User: The target is a DUF2442 domain-containing protein from Fibrobacter.

Target sequence: MYREDIEKIEPVNEGLRLSAKDGRTATLFFAMFDRLKQASPEQRLDFRMSFGGLRWDSLDEDISYDSIFEPENFPLRLSIALRPINMSEVARRLGIQQSLMAAYMNGSKHPSPERQKMICDEIHKIGRELLEV

Starting antibody Fv, numbered sequentially along each chain: VH: DVQLQESGPSLVKPSQTLSLTCSVTGDSVTSGEWSWIRKFPGNRLEYMGFVDRDGNTKYNPSLKSRISITRDTSKNQYYLDLNSVTTEDTATYYCANSSGRYWGQGTLVTVSA VL: DIVLTQSPATLSVTPGNSVSLSCRASQSVSFVLHWYQQKSHESPRLLIKYSTLRMSGIPSRFSGSGSGTDFTLSINSVETEDFGMYFCQQDMELPVTFGGGTKLEIK

Computed backbone of the complex, before any changes:
């Protein structure tokens, strides 16, 4: 999903509601993100629409449109995109219990934003390694 | 504090390429999103395009085949190239960050034979 | 392209009086509408972001309102330093577009 797919963005109940041109809507709640939770009301609205998501320059925060519209499907999206990737090995490299990684992949538990970043960074590292094959 | 400064020729002949430089201080050119805007005689503003933090560009369709926006991270600068200019390209050219918070002083470019 | 129509083109006012400047979009831009001031020989200055968010350092006599297609910049008790051009800008759809401007001048 890219900026051109967004039809509407509006402030609502301590967050932002986005409407896509395909008819989907989603709400970004500021309280779900530590930097936005701690930000002033003025800082929370001081964002811009970048190519792939919303950017708060003063907070150094990026939130992708995909993560706003499909937050509950994050483990499923990782599962589909990561079929070539051994997620047990990712868990081992990061020191994450295998049963917890499995719970992330099937959606029964959700990683923290920091844990999500660690997992995504390791996946990107593996992707760079695969380019060397 | 972010500061922007345009530099380049004030006079360009028709059919030539207009090339401008924006020098950025107080921020890295790779940490921001950077734009070119021009103001025609008669106070009409036109958003020309931008380059994002990843180096992707978007241009006004009215300029699509003539415009190029590039960056040089070692000099902390970004550039405008506008090809095949005509007298209708005579304007004051501004560099700005894409949020509109920081602007250069602007440089008048006259296209004349 | 989204066309922004500003009215009036020129607004003459005595300092101390209040004014409202209009910006109308050709289609909805949600609240993604910004206001700039430009005085002679100066660069544009961002006043209001996202229809209503006044930027740091902008006097409280400036306020913005509206959403969708109809937007207003209000200046309560105009001061002599307020005279100049005012532009609206939409950043909802690419290409980014500006209004034609309203000139605020002394009566």
């Amino acid at each position: 999903m890219y900026r051109e797919d967004i039809e509407k963005i509006e402030p609502v109940n301590e967050g932002l509601r986005l409407s896509a041109k395909d008819g989907r809507t989603a709400t970004l709640f500021f309280a779900m993100f530590d930097r936005l939770k701690q930000a002033s009301p003025e800082q929370r609205l001081d964002f811009r629409m970048s190519f792939g998501g919303l950017r708060w320059d003063s907070l150094d925060e990026d939130i992708s449109y995909d993560s706003i519209f499909e937050p509950e499907n994050f483990p499923l999206r990782l599962s589909i995109a990561l079929r070539p990737i051994n997620m047990s090995e990712v868990a081992r490299r990061l020191g994450i219990q295998q049963s917890l990684m499995a719970a992330y992949m099937n959606g029964s538990k959700h990683p923290s934003p920091e844990r999500q970043k660690m997992i995504c960074d390791e996946i990107h590292k593996i992707g760079r390694e695969l380019l060397e094959v | 504090d972010v500061q922007l400064q345009e530099s380049g020729p004030s006079l360009v002949k028709p059919s030539q390429t207009l090339s401008l430089t924006c020098s950025v201080t107080g921020d890295s050119v790779t940490s921001g999103e950077w734009s070119w805007i021009r103001k025609f005689p008669g106070n009409r503003l036109e958003y020309m395009g931008f380059v994002d933090r990843d180096g992707n560009t978007k241009y006004n369709p009215s300029l699509k085949s003539r415009i190029s926006i590039t960056r040089d991270t070692s000099k902390n600068q970004y550039y405008l190239d506008l090809n095949s200019v005509t007298t209708e390209d005579t304007a004051t050219y501004y560099c700005a960050n894409s949020s509109g918070r920081y602007w250069g002083q602007g440089t008048l470019v006259t296209v004349s034979a | 392209d989204i066309v922004l129509t500003q009215s009036p083109a020129t607004l003459s006012v005595t300092p101390g009086n209040s004014v409202s400047l209009s910006c109308r979009a050709s289609q909805s831009v949600s609240f993604v509408l910004h206001w700039y001031q430009q005085k002679s020989h100066e660069s544009p200055r961002l006043l209001i972001k996202y229809s209503t968010l006044r930027m740091s350092g902008i006097p409280s006599r400036f306020s913005g309102s509206g959403s969708g297609t109809d937007f207003t910049l209000s200046i309560n008790s105009v001061e002599t330093e307020d005279f100049g051009m005012y532009f609206c800008q939409q950043d909802m759809e690419l290409p980014v577009t500006f209004g034609g401007g309203t000139k605020l001048e002394i009566k």

All structures and outcomes here come from computational prediction, and none has been measured.

What does light-chain L53Y do?

Advisor: It gives a predicted loss. In CDR-L2, Leu53 rests against the target's Glu42, Leu45 and Asp46. Tyrosine hydrogen bonds to Glu42 and packs there, but leaves the other two. The compact leucine probably fits this patch better than a long ring. The starting design remains the baseline.

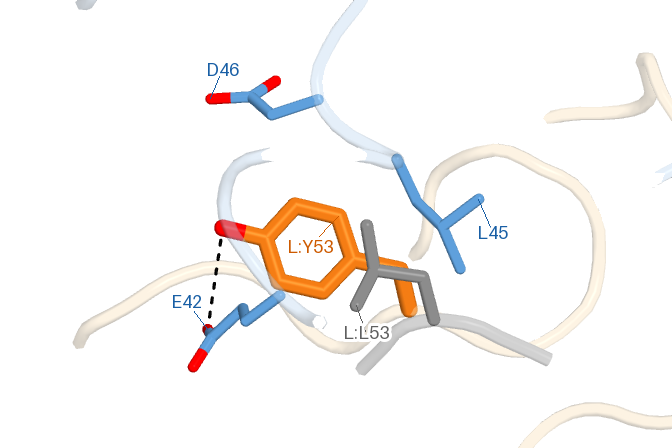
Light-chain L53Y with the old side chain in gray, the new one in orange, and target Glu42, Leu45 and Asp46 in blue. These views use one predicted model apiece and draw its polar contacts as dashes; the text follows the consensus of the predictions, so the two can differ.

User: And heavy-chain D52E?

Advisor: The prediction is essentially unchanged. Asp52 in CDR-H2 only grazes the target's Phe51, and the longer glutamate finds no lasting partner. The antibody adopts a different pose without benefit, so the mutation is not kept.

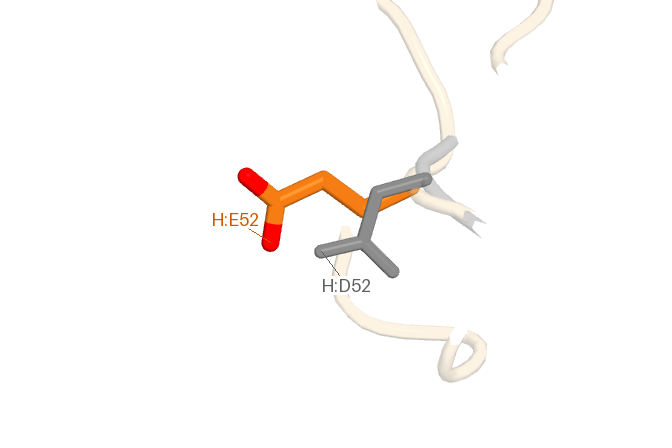
Heavy-chain D52E, with the old binder laid onto the new pose and no target residue near enough to draw.

User: What about heavy-chain E33Y + R53I?

Advisor: The pair brings a predicted loss and is dropped. Glu33 in CDR-H1 forms a salt bridge with the target's Arg48. Arg53 in CDR-H2 forms another with the target's Asp62, despite lying near the like charges of Arg48 and Arg55. Afterwards, Tyr33 merely leans on Arg48, Ile53 holds no consistent contact, and the pose differs. Losing both charge pairs may outweigh any relief from repulsion, though the two mutations cannot be judged separately.

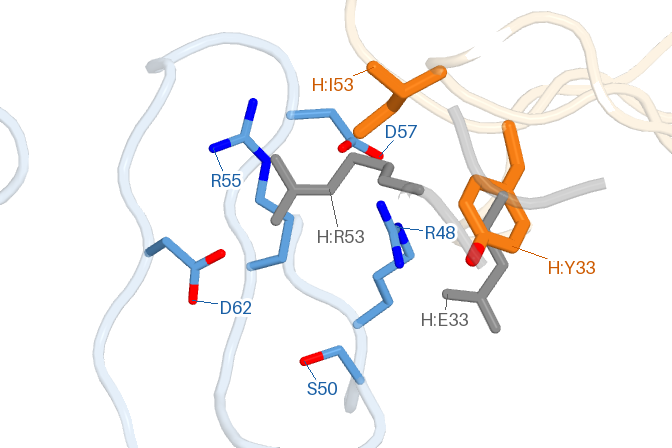
Heavy-chain E33Y + R53I with target Arg48, Ser50, Arg55, Asp57 and Asp62.

User: How does light-chain K49L + L94D fare?

Advisor: It suffers a large predicted loss, and the baseline stays. Lys49, a framework residue, makes a salt bridge with the target's Asp46 and a hydrogen bond to the backbone of Phe47. Leu94 in CDR-L3 lies against the target's Arg3. The variant cannot be placed reliably, so its contacts are unknown. A leucine side chain can make neither of the lysine's bonds, which is a plausible cause, but this round does not isolate it.

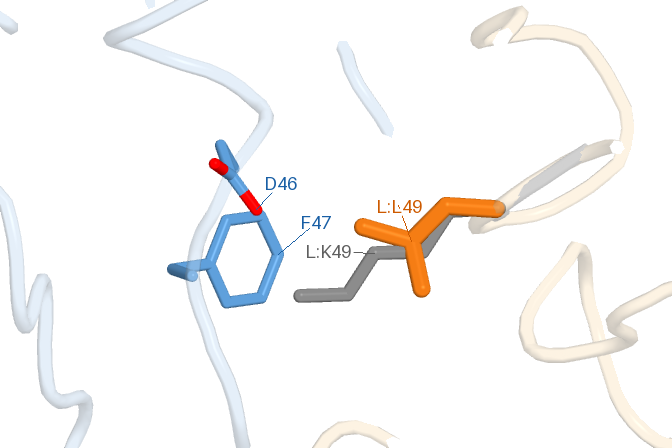
Light-chain K49L laid onto the earlier design's pose, with target Asp46 and Phe47.

User: What happens with heavy-chain R101Q?

Advisor: The predicted result is about level, so Arg101 stays. This CDR-H3 arginine forms a salt bridge with the target's Asp46, whereas glutamine makes no persistent contact. The bridge seems dispensable, perhaps because light-chain Lys49 also pairs with Asp46.

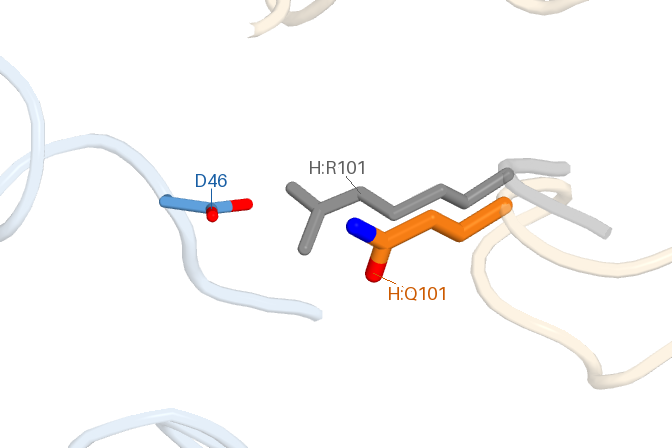
Heavy-chain R101Q with target Asp46.

User: And light-chain L94N?

Advisor: There is neither a predicted gain nor a loss, and the baseline holds. The small, polar asparagine gives up leucine's contact with the target's Arg3, and the pose changes. That packing appears to matter little, which points suspicion toward K49L in the earlier pair, although aspartate at position 94 could behave differently.

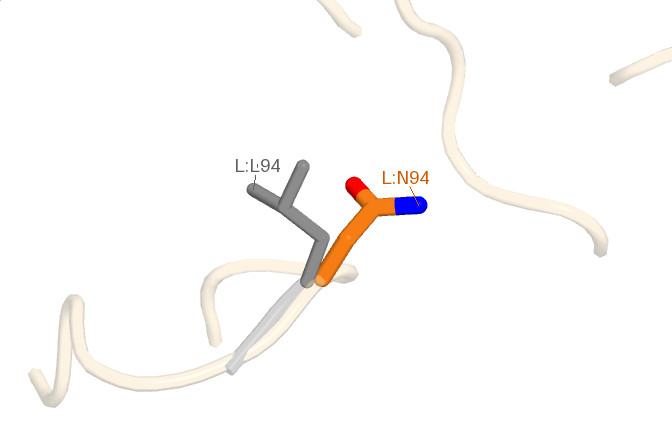
Light-chain L94N, with the old binder laid onto the new pose and no target residue close enough to show.

User: What comes of light-chain F31R + L53Y?

Advisor: A large predicted loss, so neither is kept. Phe31 in CDR-L1 covers the target's Ile9, Glu10 and Pro11, while Leu53 meets Glu42, Leu45 and Asp46. With both replaced, no dependable pose emerges. L53Y alone costs less, suggesting that F31R adds damage, possibly by putting a flexible, charged side chain where a ring lies against isoleucine and proline.

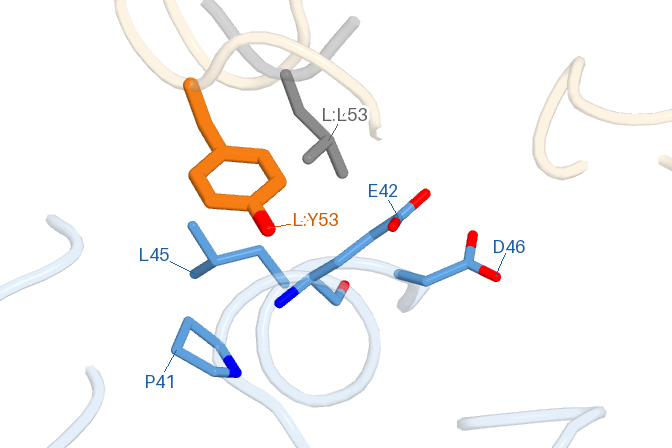
Light-chain L53Y with target Pro41, Glu42, Leu45 and Asp46.

User: How about light-chain M92L + E93Q?

Advisor: This is a predicted gain, and it becomes the baseline. In CDR-L3, Met92 touches the target's Ile6, Glu7, Lys8 and Met49, of which Leu92 keeps only Met49. Glu93 has a salt bridge with the target's Lys21, while Gln93 hydrogen bonds to both Lys21 and the backbone of Ile6. Unlike a carboxylate, an amide can donate hydrogen bonds as well as accept them, which may suit this spot. Neither mutation is tested alone, so the credit belongs to the pair.

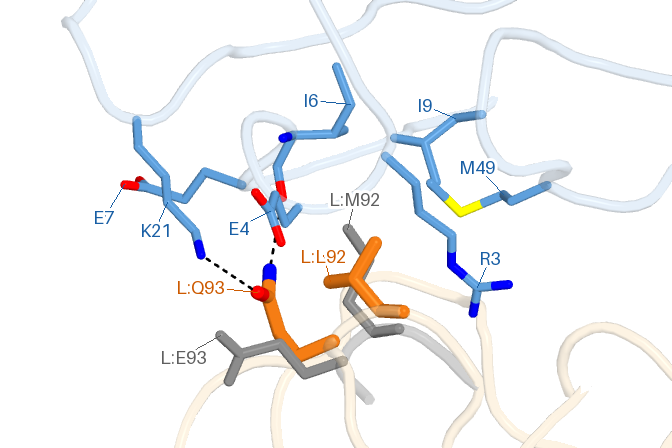
Light-chain M92L + E93Q with target residues including Ile6, Glu7, Lys21 and Met49.

User: What does light-chain K49F do?

Advisor: It causes a large predicted loss and is discarded. Phenylalanine cannot replace the lysine's salt bridge to the target's Asp46 or its hydrogen bond to the Phe47 backbone, and the complex has no trustworthy pose. This time position 49 changes alone. Both nonpolar replacements accompany large losses, which suggests that this site needs lysine's charged, hydrogen-bonding tip.

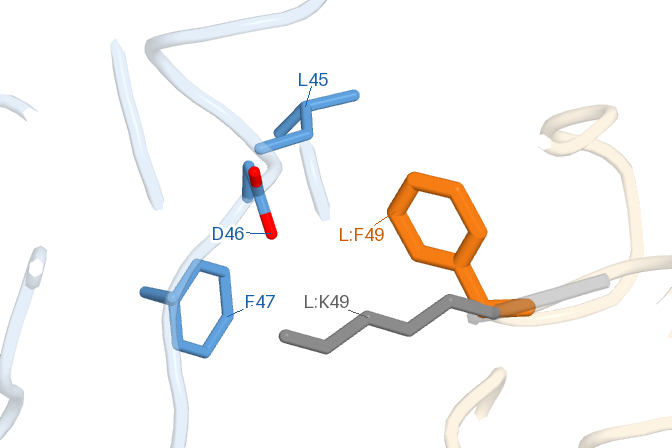
Light-chain K49F with target Leu45, Asp46 and Phe47.

User: And light-chain L92I?

Advisor: The predicted loss is large, so Leu92 stays. Leucine sits against the target's Met49, but isoleucine only brushes Arg3, and the pose shifts. Light-chain Lys49 loses its salt bridge to target Asp46, light-chain Phe31 leaves target Pro11, and heavy-chain Lys58 loses a salt bridge to target Glu4. New contacts from heavy-chain Ser99 and Arg101 to the target's Asp46 and Glu42 do not compensate. Isoleucine branches nearer the backbone than leucine or methionine, and that shape may be hard to accommodate here.

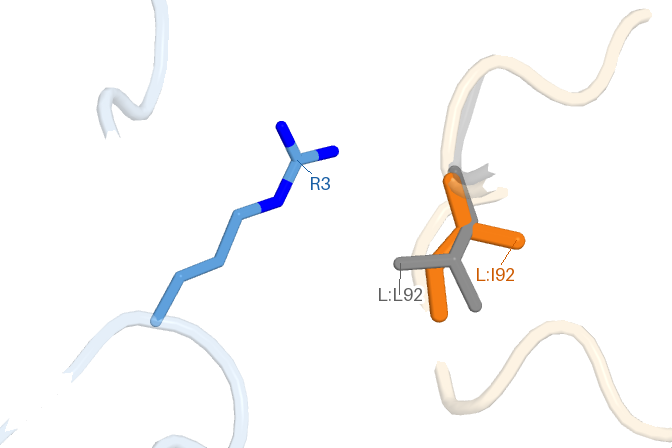
Light-chain L92I, with the old binder laid onto the new pose and target Arg3 drawn.

User: What about heavy-chain R101N?

Advisor: It yields a predicted gain and is carried forward. In the baseline it modifies, Arg101 no longer has a stable target contact, and asparagine has none either. Elsewhere, light-chain Leu53 picks up packing against the target's Leu45. The effect may be indirect, and the contacts do not explain why asparagine helps when glutamine, on an earlier baseline, does not.

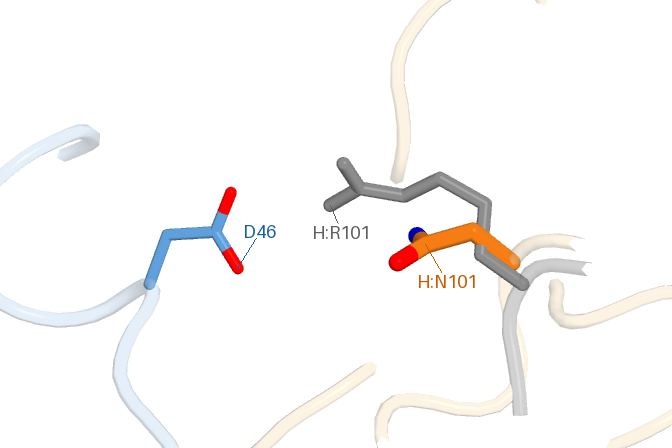
Heavy-chain R101N with target Asp46.

User: How does light-chain Y50R turn out?

Advisor: As a predicted loss, leaving the baseline as it is. Like Tyr50 in CDR-L2, arginine packs against the target's Phe47 and hydrogen bonds to its backbone. The differences lie elsewhere. Heavy-chain Ser99 gains a hydrogen bond to target Asp57, and light-chain Ser30 and Leu92 gain packing on target Ile9. However, light-chain Lys49 loses its bond to the Phe47 backbone, and light-chain Asp91 loses its salt bridge to target Arg3. A long, positive side chain next to Lys49 may unsettle the surrounding fit.

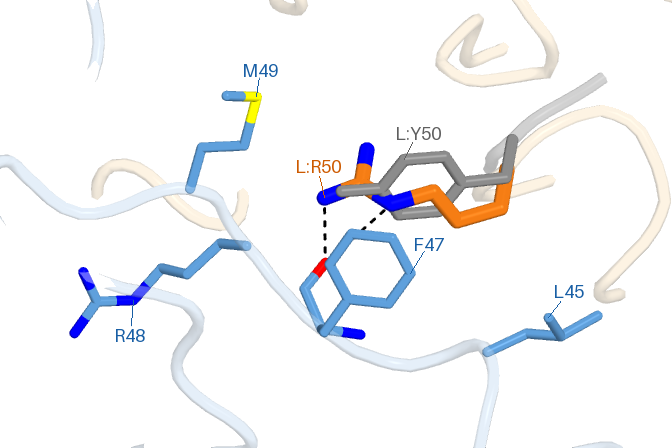
Light-chain Y50R with target Leu45, Phe47, Arg48 and Met49.

User: And light-chain V96P?

Advisor: The prediction hardly moves, and the mutation is not adopted. Val96 in CDR-L3 makes only glancing contact with the target's Arg3, and proline makes none that lasts. This position seems to contribute little directly.

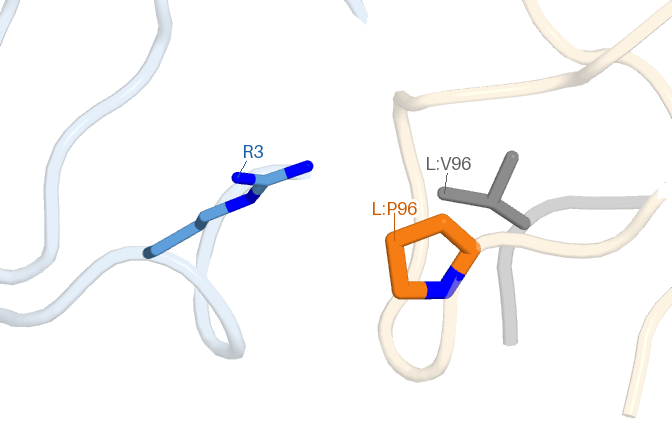
Light-chain V96P with target Arg3.

User: What happens with light-chain Y50T?

Advisor: A predicted gain makes it the new baseline. Threonine keeps tyrosine's packing against the target's Phe47, but hydrogen bonds to the backbone of Leu45 instead of Phe47. Light-chain Lys49 now also packs against target Asp46. Heavy-chain Ser99 bonds to target Asp57 and light-chain Ser30 packs on target Ile9, but those two contacts also appear with Y50R, so they cannot explain the gain by themselves. A small, neutral side chain may let this loop nestle closer than tyrosine or arginine allows.

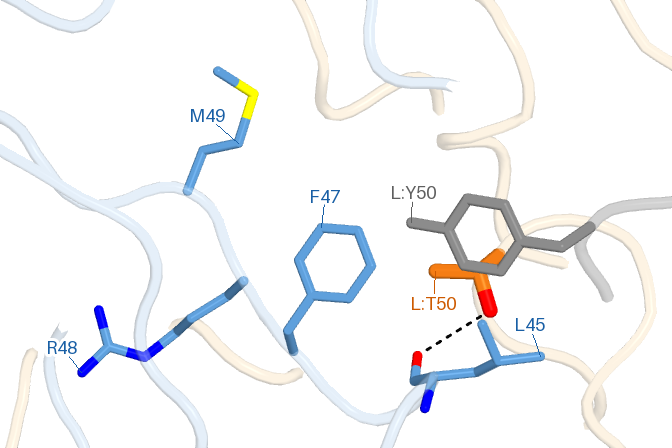
Light-chain Y50T with target Leu45, Phe47, Arg48 and Met49.

User: What about heavy-chain S99Y + light-chain Q93Y?

Advisor: Together they give a predicted loss and are not kept. In CDR-H3, Tyr99 trades serine's hydrogen bond to the target's Asp57 for one to Asp46, and packs against Asp46 and Arg48. Tyr93 gives up glutamine's bonds to the target's Ile6 backbone and Lys21, instead packing on Glu7 and bonding to its backbone. Light-chain Lys49 loses both its packing and its salt bridge with Asp46, and heavy-chain Arg53 stops packing on target Arg55. Tyr99 may be crowding out the lysine, but either mutation could be responsible.

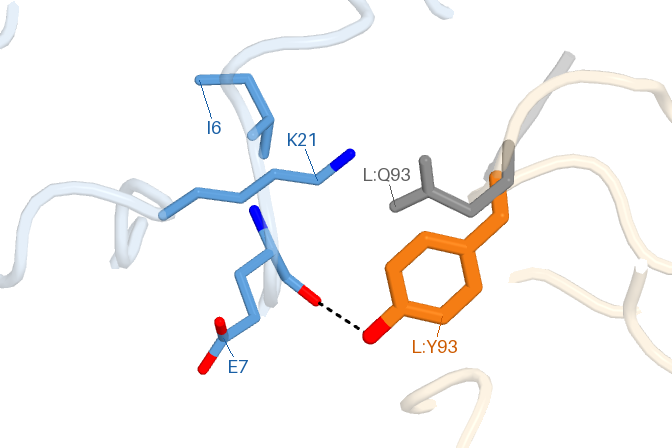
Light-chain Q93Y with target Ile6, Glu7 and Lys21.

User: Which design is best overall?

Advisor: The one combining light-chain Y50T + M92L + E93Q with heavy-chain R101N. It shows a large predicted gain over the start, and its interface is modelled with confidence.

Its sequence is: VH: DVQLQESGPSLVKPSQTLSLTCSVTGDSVTSGEWSWIRKFPGNRLEYMGFVDRDGNTKYNPSLKSRISITRDTSKNQYYLDLNSVTTEDTATYYCANSSGNYWGQGTLVTVSA VL: DIVLTQSPATLSVTPGNSVSLSCRASQSVSFVLHWYQQKSHESPRLLIKTSTLRMSGIPSRFSGSGSGTDFTLSINSVETEDFGMYFCQQDLQLPVTFGGGTKLEIK

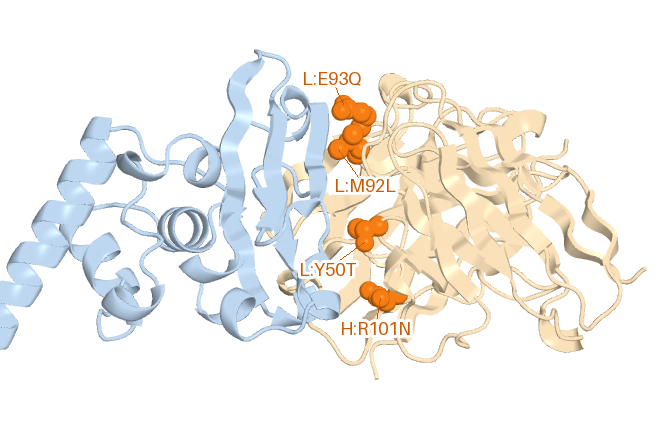
The whole final complex, with the target in pale blue, the binder in pale orange and the side chains that differ from the start as orange spheres.

User: What does this target want from a binder?

Advisor: The predictions favor an interface carried mostly by the light chain. Around the target's Leu45, Asp46 and Phe47, they favor light-chain lysine at 49 for the salt bridge, a small threonine at 50 for the backbone hydrogen bond, and a compact leucine at 53. Light-chain Phe31 supplies a ring across target Ile9, Glu10 and Pro11, also reaching Leu45 and Phe47.

In CDR-L3, the favored pair is Leu92, against target Ile9 and Met49, and Gln93, bonded to target Lys21 and the Ile6 backbone. Light-chain Asp91 pairs with target Arg3, though it is never varied.

On the heavy chain, the predictions favor keeping Glu33 and Arg53 opposite the target's Arg48 and Asp62, Ser99 bonded to target Asp57, and asparagine at 101. Heavy-chain 52 and light-chain 94 and 96 tolerate the single mutations tried.

They argue against a nonpolar residue at light-chain 49, arginine at 50, tyrosine at 53 and isoleucine at 92. Light-chain arginine at 31 and tyrosine at 93, and heavy-chain tyrosine at 99, are suspect but tested only in pairs. Above all, the predictions favor preserving the salt bridge from light-chain Lys49 to target Asp46, since new contacts elsewhere do not make up for its loss in these rounds.